Target, a peptidyl-prolyl cis-trans isomerase: MKAGKDKVIAFHYTLTVNGEQVESSHERDQQLWILLGHGQLIPGLETALEGHEAGETLAVDVSPEEGYGVRQEGQVQRLSKKYVPQANRLKPGDVTVLRMKEGGQRAVTVHKVGMSTIDVDMNHPMAGQTLHFDVSISEVREPTEDELKHGHAHAPDAAAH

Starting design, a 70-residue minibinder: QSSRETMRRIAVLYHLMFHDDKEPERLIIKILQAKSREERIRIAKEYIKKGAESKYQNFYEQVLKMLEKQ

Predicted starting complex, target first:
Amino acid sequence: MKAGKDKVIAFHYTLTVNGEQVESSHERDQQLWILLGHGQLIPGLETALEGHEAGETLAVDVSPEEGYGVRQEGQVQRLSKKYVPQANRLKPGDVTVLRMKEGGQRAVTVHKVGMSTIDVDMNHPMAGQTLHFDVSISEVREPTEDELKHGHAHAPDAAAH
Amino acid sequence: QSSRETMRRIAVLYHLMFHDDKEPERLIIKILQAKSREERIRIAKEYIKKGAESKYQNFYEQVLKMLEKQ
Repeated sequence: MKAGKDKVIAFHYTLTVNGEQVESSHERDQQLWILLGHGQLIPGLETALEGHEAGETLAVDVSPEEGYGVRQEGQVQRLSKKYVPQANRLKPGDVTVLRMKEGGQRAVTVHKVGMSTIDVDMNHPMAGQTLHFDVSISEVREPTEDELKHGHAHAPDAAAH
Repeated sequence: QSSRETMRRIAVLYHLMFHDDKEPERLIIKILQAKSREERIRIAKEYIKKGAESKYQNFYEQVLKMLEKQ
């Protein structure tokens, strides 16, 4: 059975950016379950999975345009450390919470830490990056009636061990 | 710190699966503000319960697994 729109796919992945592994489902021994064609993955990865079958492995590079988009320079904001809890402990790449001036909170990524300021990046952390995925497909199946009706896959294996 | 690395990996998975969806972001915010690993695990389990059969179920279960492997 070939993966495509309205098929459920189960797969493991390893994501590499600039030659460094950033994340892998193998490390937690828990694969993703996705109903294809319903916006549950970045477009470039969904496209790359089409036509493949269970048991296949593939390597794909996803361009920024098909991934997290191009980087927008105006999305980096410089803040005084006094408004960032425990700012002196933060390092570039760390995730922290900001209180927005219009109210509410947001998880943001630290871009740069200065002496009295901290730059936070409101871009997607991987905007402007080419994404290298190594994928291992374990299952491609028809969706259940409920999965199609609700527009998302149900993972059968909620807790692995 | 393994806690810092775990939070970065959770954020990467969030961005792989979602585009500016505030509902799963709320879990990330709550675990960033939690005081202990045990509290983070309790919070993730709460989200799994209320997110059962939703499009967020897969993400919430992955987050719990990452926190337990910490």

Binder helix 1 sets L16 among target Y13, L41, I42 and F133, with binder H15 against target Y68 and H124. Helix 2 covers the target strands carrying V95 to V97 and Q105 to A107. Helix 4 runs along target R28 to W33, and the binder loop before it meets target H152.

Nothing here is measured; structures and outcomes alike come from a prediction model. Each trial mutates the template, the best binder design so far.

## Trial 1: M17K + M66W

The predicted verdict on M17K + M66W is essentially unchanged binding. Binder M17 rests against target L32, which the charged lysine only grazes, while tryptophan at 66 lies against target R28 as methionine did. Nearby binder L13 and L16 trade some partners, with no evident net benefit. The starting design remains the template.

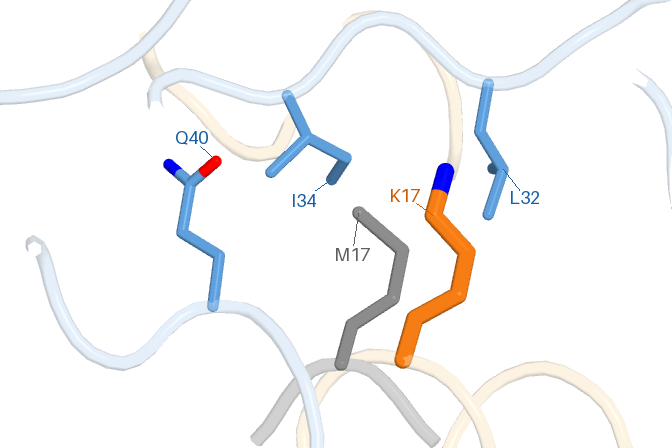
M17K beside target L32, I34 and Q40, with the old side chain gray, the new one orange and target residues blue. Only one of the repeated predictions is pictured each time, with dashes for its possible hydrogen bonds; a bond that most other predictions lack is treated as absent in the text.

## Trial 2: M17N

Introducing M17N is predicted to leave binding intact. The short, polar asparagine only brushes target L32 and Q40. Two polar replacements now give up the methionine's packing without a clear cost, suggesting that it contributes little. The template keeps M17.

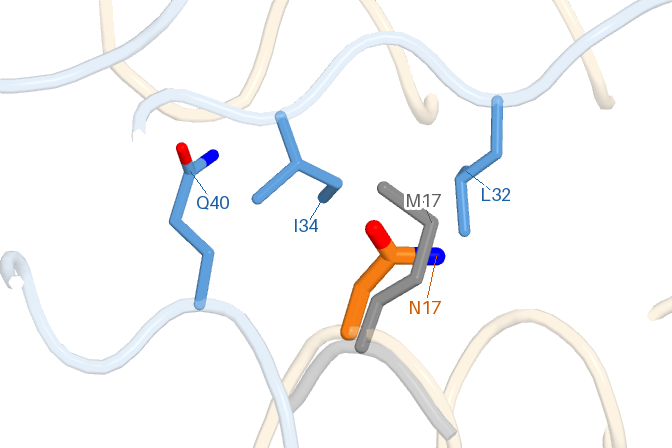
M17N with target L32, I34 and Q40.

## Trial 3: N58Q

Relative to the template, N58Q is predicted to be highly beneficial for binding. On helix 4, asparagine already hydrogen-bonds to the backbone of target W33. Glutamine keeps that bond and adds packing against target L32 and W33. Its extra methylene probably lets the side chain lie along the strand while the amide stays bonded. N58Q enters the template.

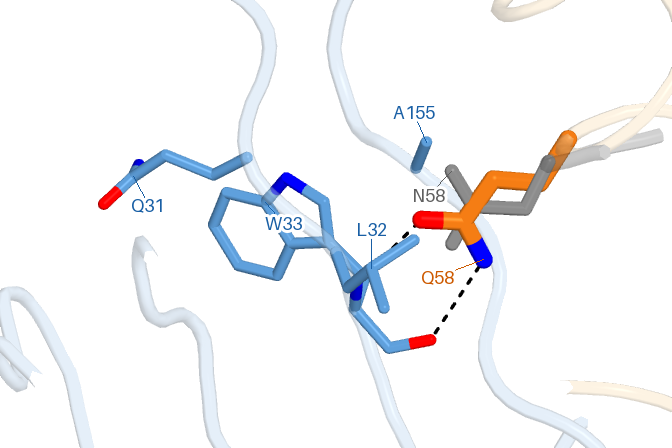
N58Q with target Q31, L32, W33 and A155.

## Trial 4: V12T

For V12T, the computed verdict is about the same binding. Threonine, close to valine in shape, stays against target E23, adds target M126 and gains a backbone hydrogen bond to target Y68. One turn along helix 1, binder H15 loses its bond to target H124 and its contact with P125, so gains and losses may cancel. V12 stays.

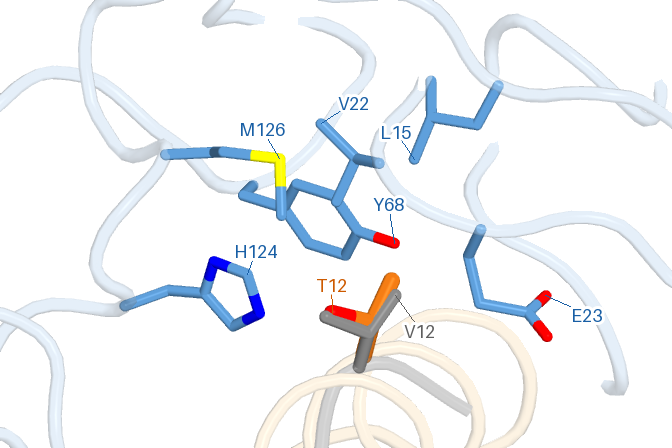
V12T among target V22, E23, Y68 and M126.

## Trial 5: A11Y + K22R

Introducing A11Y + K22R is expected to raise binding. On helix 1, alanine hardly reaches target V95, whereas tyrosine spreads over target V95, A107, V108 and P125 and hydrogen-bonds to the A107 backbone. On helix 2, position 22 goes from no lasting contact to lying against target R106 despite their like charges, and binder E25 gains a salt bridge to that same arginine.

Filling a largely nonpolar patch with an aromatic ring is a plausible source of the gain, but neither mutation is tested alone. Both join the template.

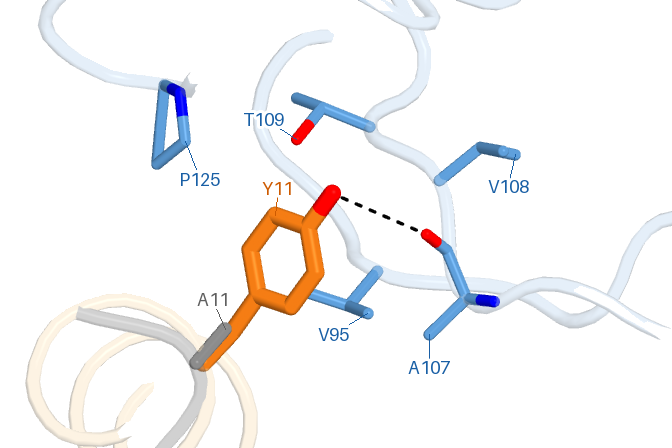
A11Y with target V95, A107, V108 and P125.

## Trial 6: H15R + E61Q

H15R + E61Q is modelled as severely detrimental to binding. Binder H15 fits against target H124 and P125, hydrogen-bonds to H124 and makes a backbone bond to target Y68. Arginine retains only the H124 packing. Binder position 61 skims the target's C-terminal tail before and after, so suspicion falls on position 15, though this pair cannot settle it. Neither mutation is kept.

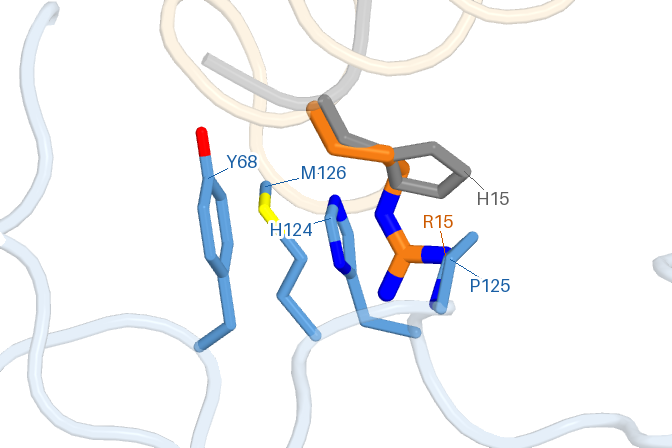
H15R with target Y68, H124, P125 and M126.

## Trial 7: S54Q + K69G

The prediction for S54Q + K69G is little change in binding. In the binder loop, a serine that grazes target H152 becomes a glutamine resting on target H154. Glycine at 69 removes a helix 4 contact with target R28. The changes may offset each other, or both may be minor. The template stands.

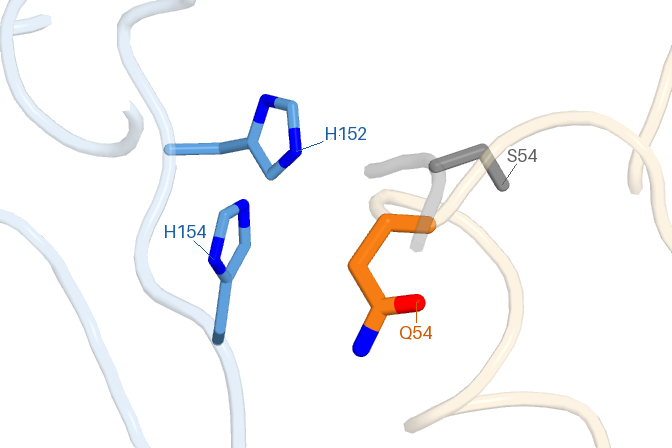
S54Q near target H152 and H154.

## Trial 8: H15R

Introducing H15R alone is predicted to lower binding sharply. The bonds to target H124 and Y68 and the packing with P125 disappear again, and new nonpolar contacts from binder L13 and L16 do not compensate. This mutation is enough to account for trial 6. The site seems to suit a compact, hydrogen-bonding ring better than a long, charged chain. H15 stays.

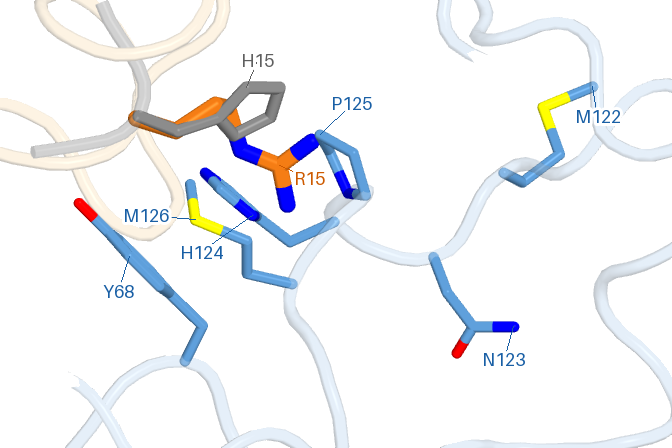
H15R with target Y68 and M122 through M126.

## Trial 9: E61R

E61R is likely neutral for modelled binding. The helix 4 glutamate has only glancing contact with target Q30, A158 and A159, while arginine forms a salt bridge with target D157. A charge pair on a presumably mobile, solvated tail may be worth little. The mutation is dropped.

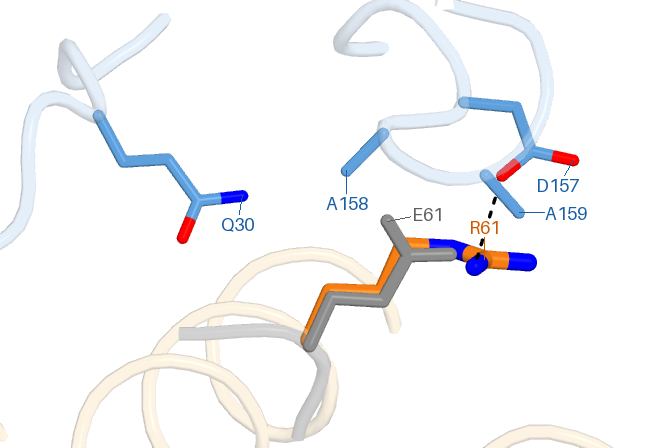
E61R with target Q30, D157, A158 and A159.

## Trial 10: Q57D + Q62T

The computed verdict on Q57D + Q62T is reduced binding. Binder Q62 hydrogen-bonds to target R28 and the Q31 backbone. The shorter threonine still touches target R28 and Q30, but exchanges those bonds for one to Q30. Aspartate at 57 loses a faint contact with target A159. Lost reach at 62 is a reasonable explanation, although both new residues also tend to suit helices less well than glutamine. The template is unchanged.

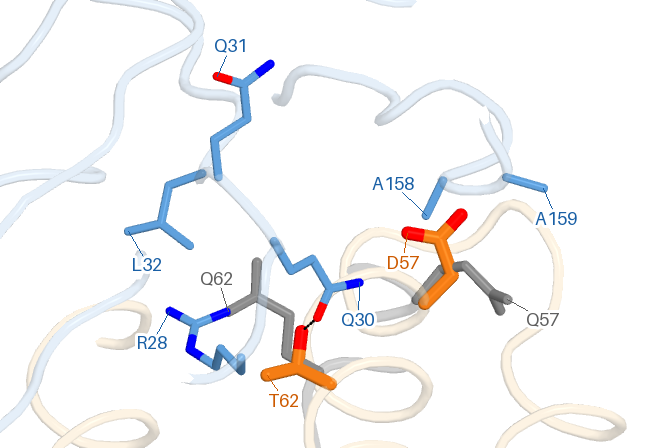
Q62T and Q57D with target R28, Q30, Q31 and A159.

## Trial 11: Q1Y + Q33Y

Introducing Q1Y + Q33Y is expected to leave binding much as it is. At the binder's N-terminus, tyrosine turns a marginal contact with target E27 into packing and a hydrogen bond. On helix 2, Y33 keeps the contact with target V97 and adds bonds to target R99 and Q105. The richer contacts do not explain the flat result, and neither mutation is adopted.

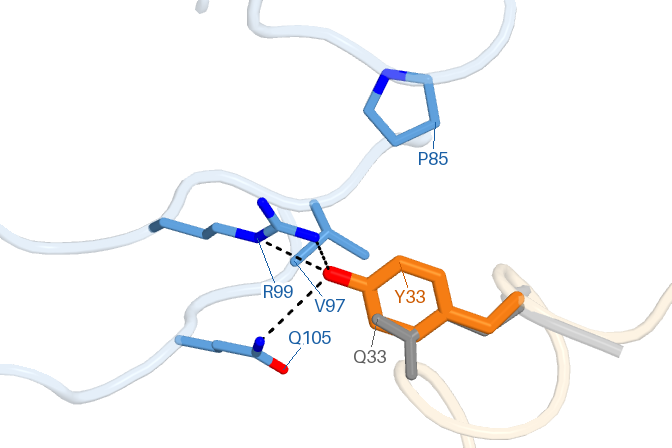
Q33Y with target P85, V97, R99 and Q105.

## Trial 12: K55L

Against the template, K55L is predicted to be neutral for binding. Lysine and leucine both lean on target H152 and make the same backbone hydrogen bond to it, so this loop position appears not to need a charge. K55 stays.

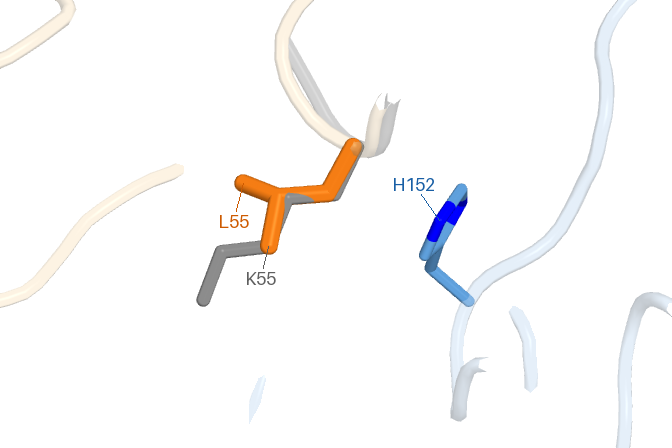
K55L beside target H152.

## Trial 13: R8E

The modelled verdict on R8E is weaker binding. The helix 1 arginine only skirts target V22, G93 and V95, but glutamate puts a negative charge near target D94. Repulsion is the probable cause, though binder Q33 also loses contact with target V97. The template keeps R8.

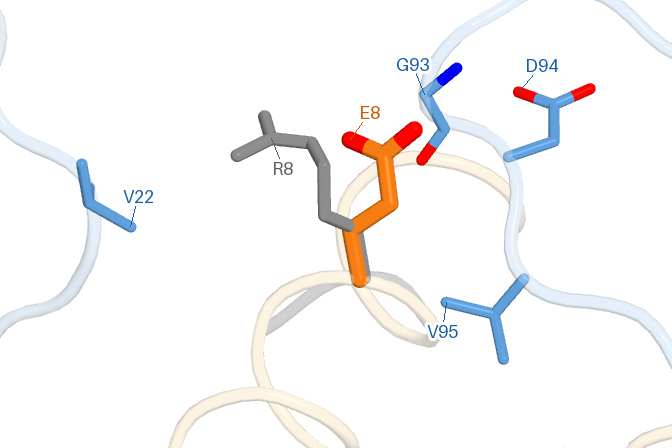
R8E with target V22, G93, D94 and V95.

## Trial 14: E25Y + K55Q

Introducing E25Y + K55Q lowers predicted binding. On helix 2, tyrosine preserves the glutamate's bond to the backbone of target A107 but gives up the salt bridge and packing with target R106. Binder R22 loses its contact with that arginine too. Glutamine at 55 keeps the contacts with target H152, as leucine did, which points to the missing charge at 25 without isolating it. Both mutations are discarded.

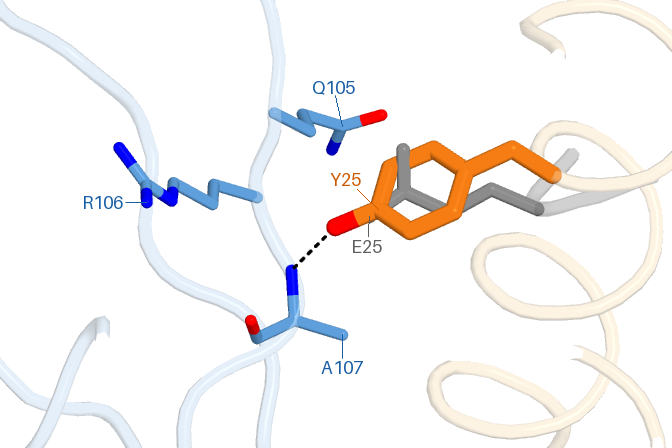
E25Y with target Q105, R106 and A107.

## Trial 15: I29V + S54V

I29V + S54V is expected to be roughly neutral for binding. The smaller valine at 29 still covers target V97, Q105 and R106, although binder E25 loses its packing with target A107. Valine at 54 trades a light touch on target H152 for contact with H154, as glutamine did, again with no evident gain. The template stands.

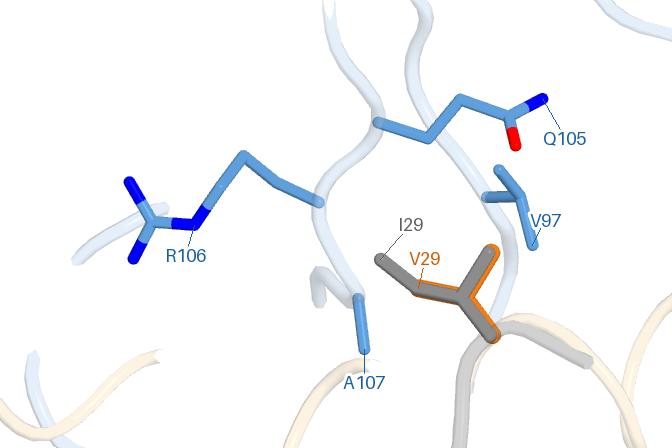
I29V with target V97, Q105, R106 and A107.

## Trial 16: R4A + Q62H

The predicted verdict on R4A + Q62H is improved binding. Histidine keeps the glutamine's bonds to target R28 and the Q31 backbone, and adds a bond to target Q30 and packing with target L32. On helix 1, alanine gives up a salt bridge to target D94 and a bond to the target R89 backbone, but also removes a positive charge near target K91. A better fit at 62, less repulsion at 4, or both could be responsible. Both mutations are kept.

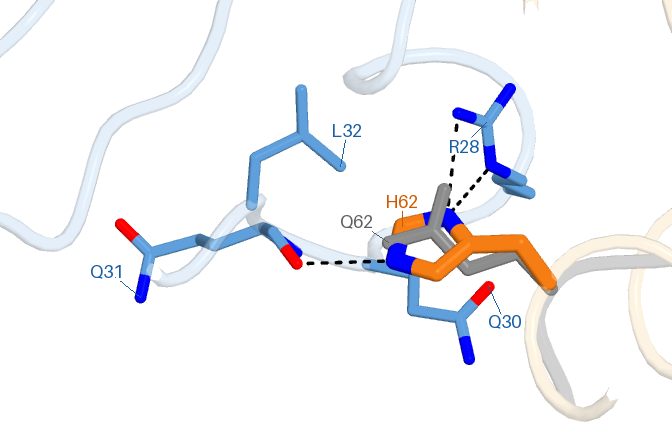
Q62H with target R28, Q30, Q31 and L32.

## The best design

The best design carries R4A + A11Y + K22R + N58Q + Q62H. It is predicted to bind far better than the start, with a confidently modelled interface.

Final sequence: QSSAETMRRIYVLYHLMFHDDREPERLIIKILQAKSREERIRIAKEYIKKGAESKYQQFYEHVLKMLEKQ

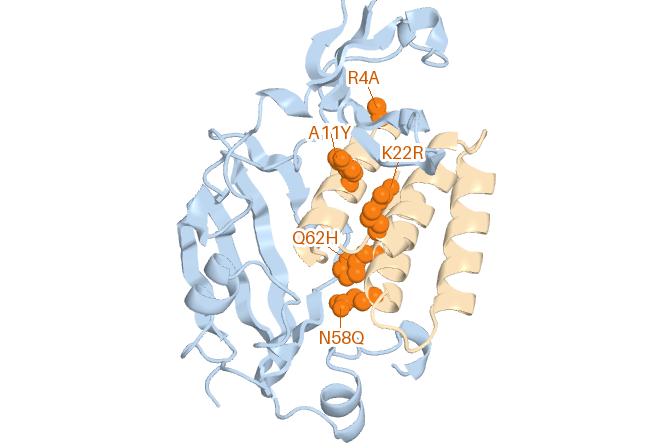
The final complex, with the target pale blue, the binder pale orange and side chains that differ from the start as orange spheres.

On binder helix 4, the predictions favor polar side chains that reach the target backbone and also pack beside it: Q58 at target W33, the clearest single gain, and H62 at target R28 to L32, which arrives together with A4. On helix 1, they favor H15 against target H124 and P125, and support an aromatic Y11, tested only with R22, between target V95, A107 and P125. On helix 2, they favor an acidic E25 facing target R106. Binder L16 and L32, never mutated, supply nonpolar packing along with I29.

The predictions argue against arginine at binder position 15 and glutamate at 8 and, less directly, against shortening 62 or removing the charge at 25. Binder positions 12, 17 and 55 tolerate the replacements tried, while extra contacts with target H154 or D157 bring no clear computed benefit.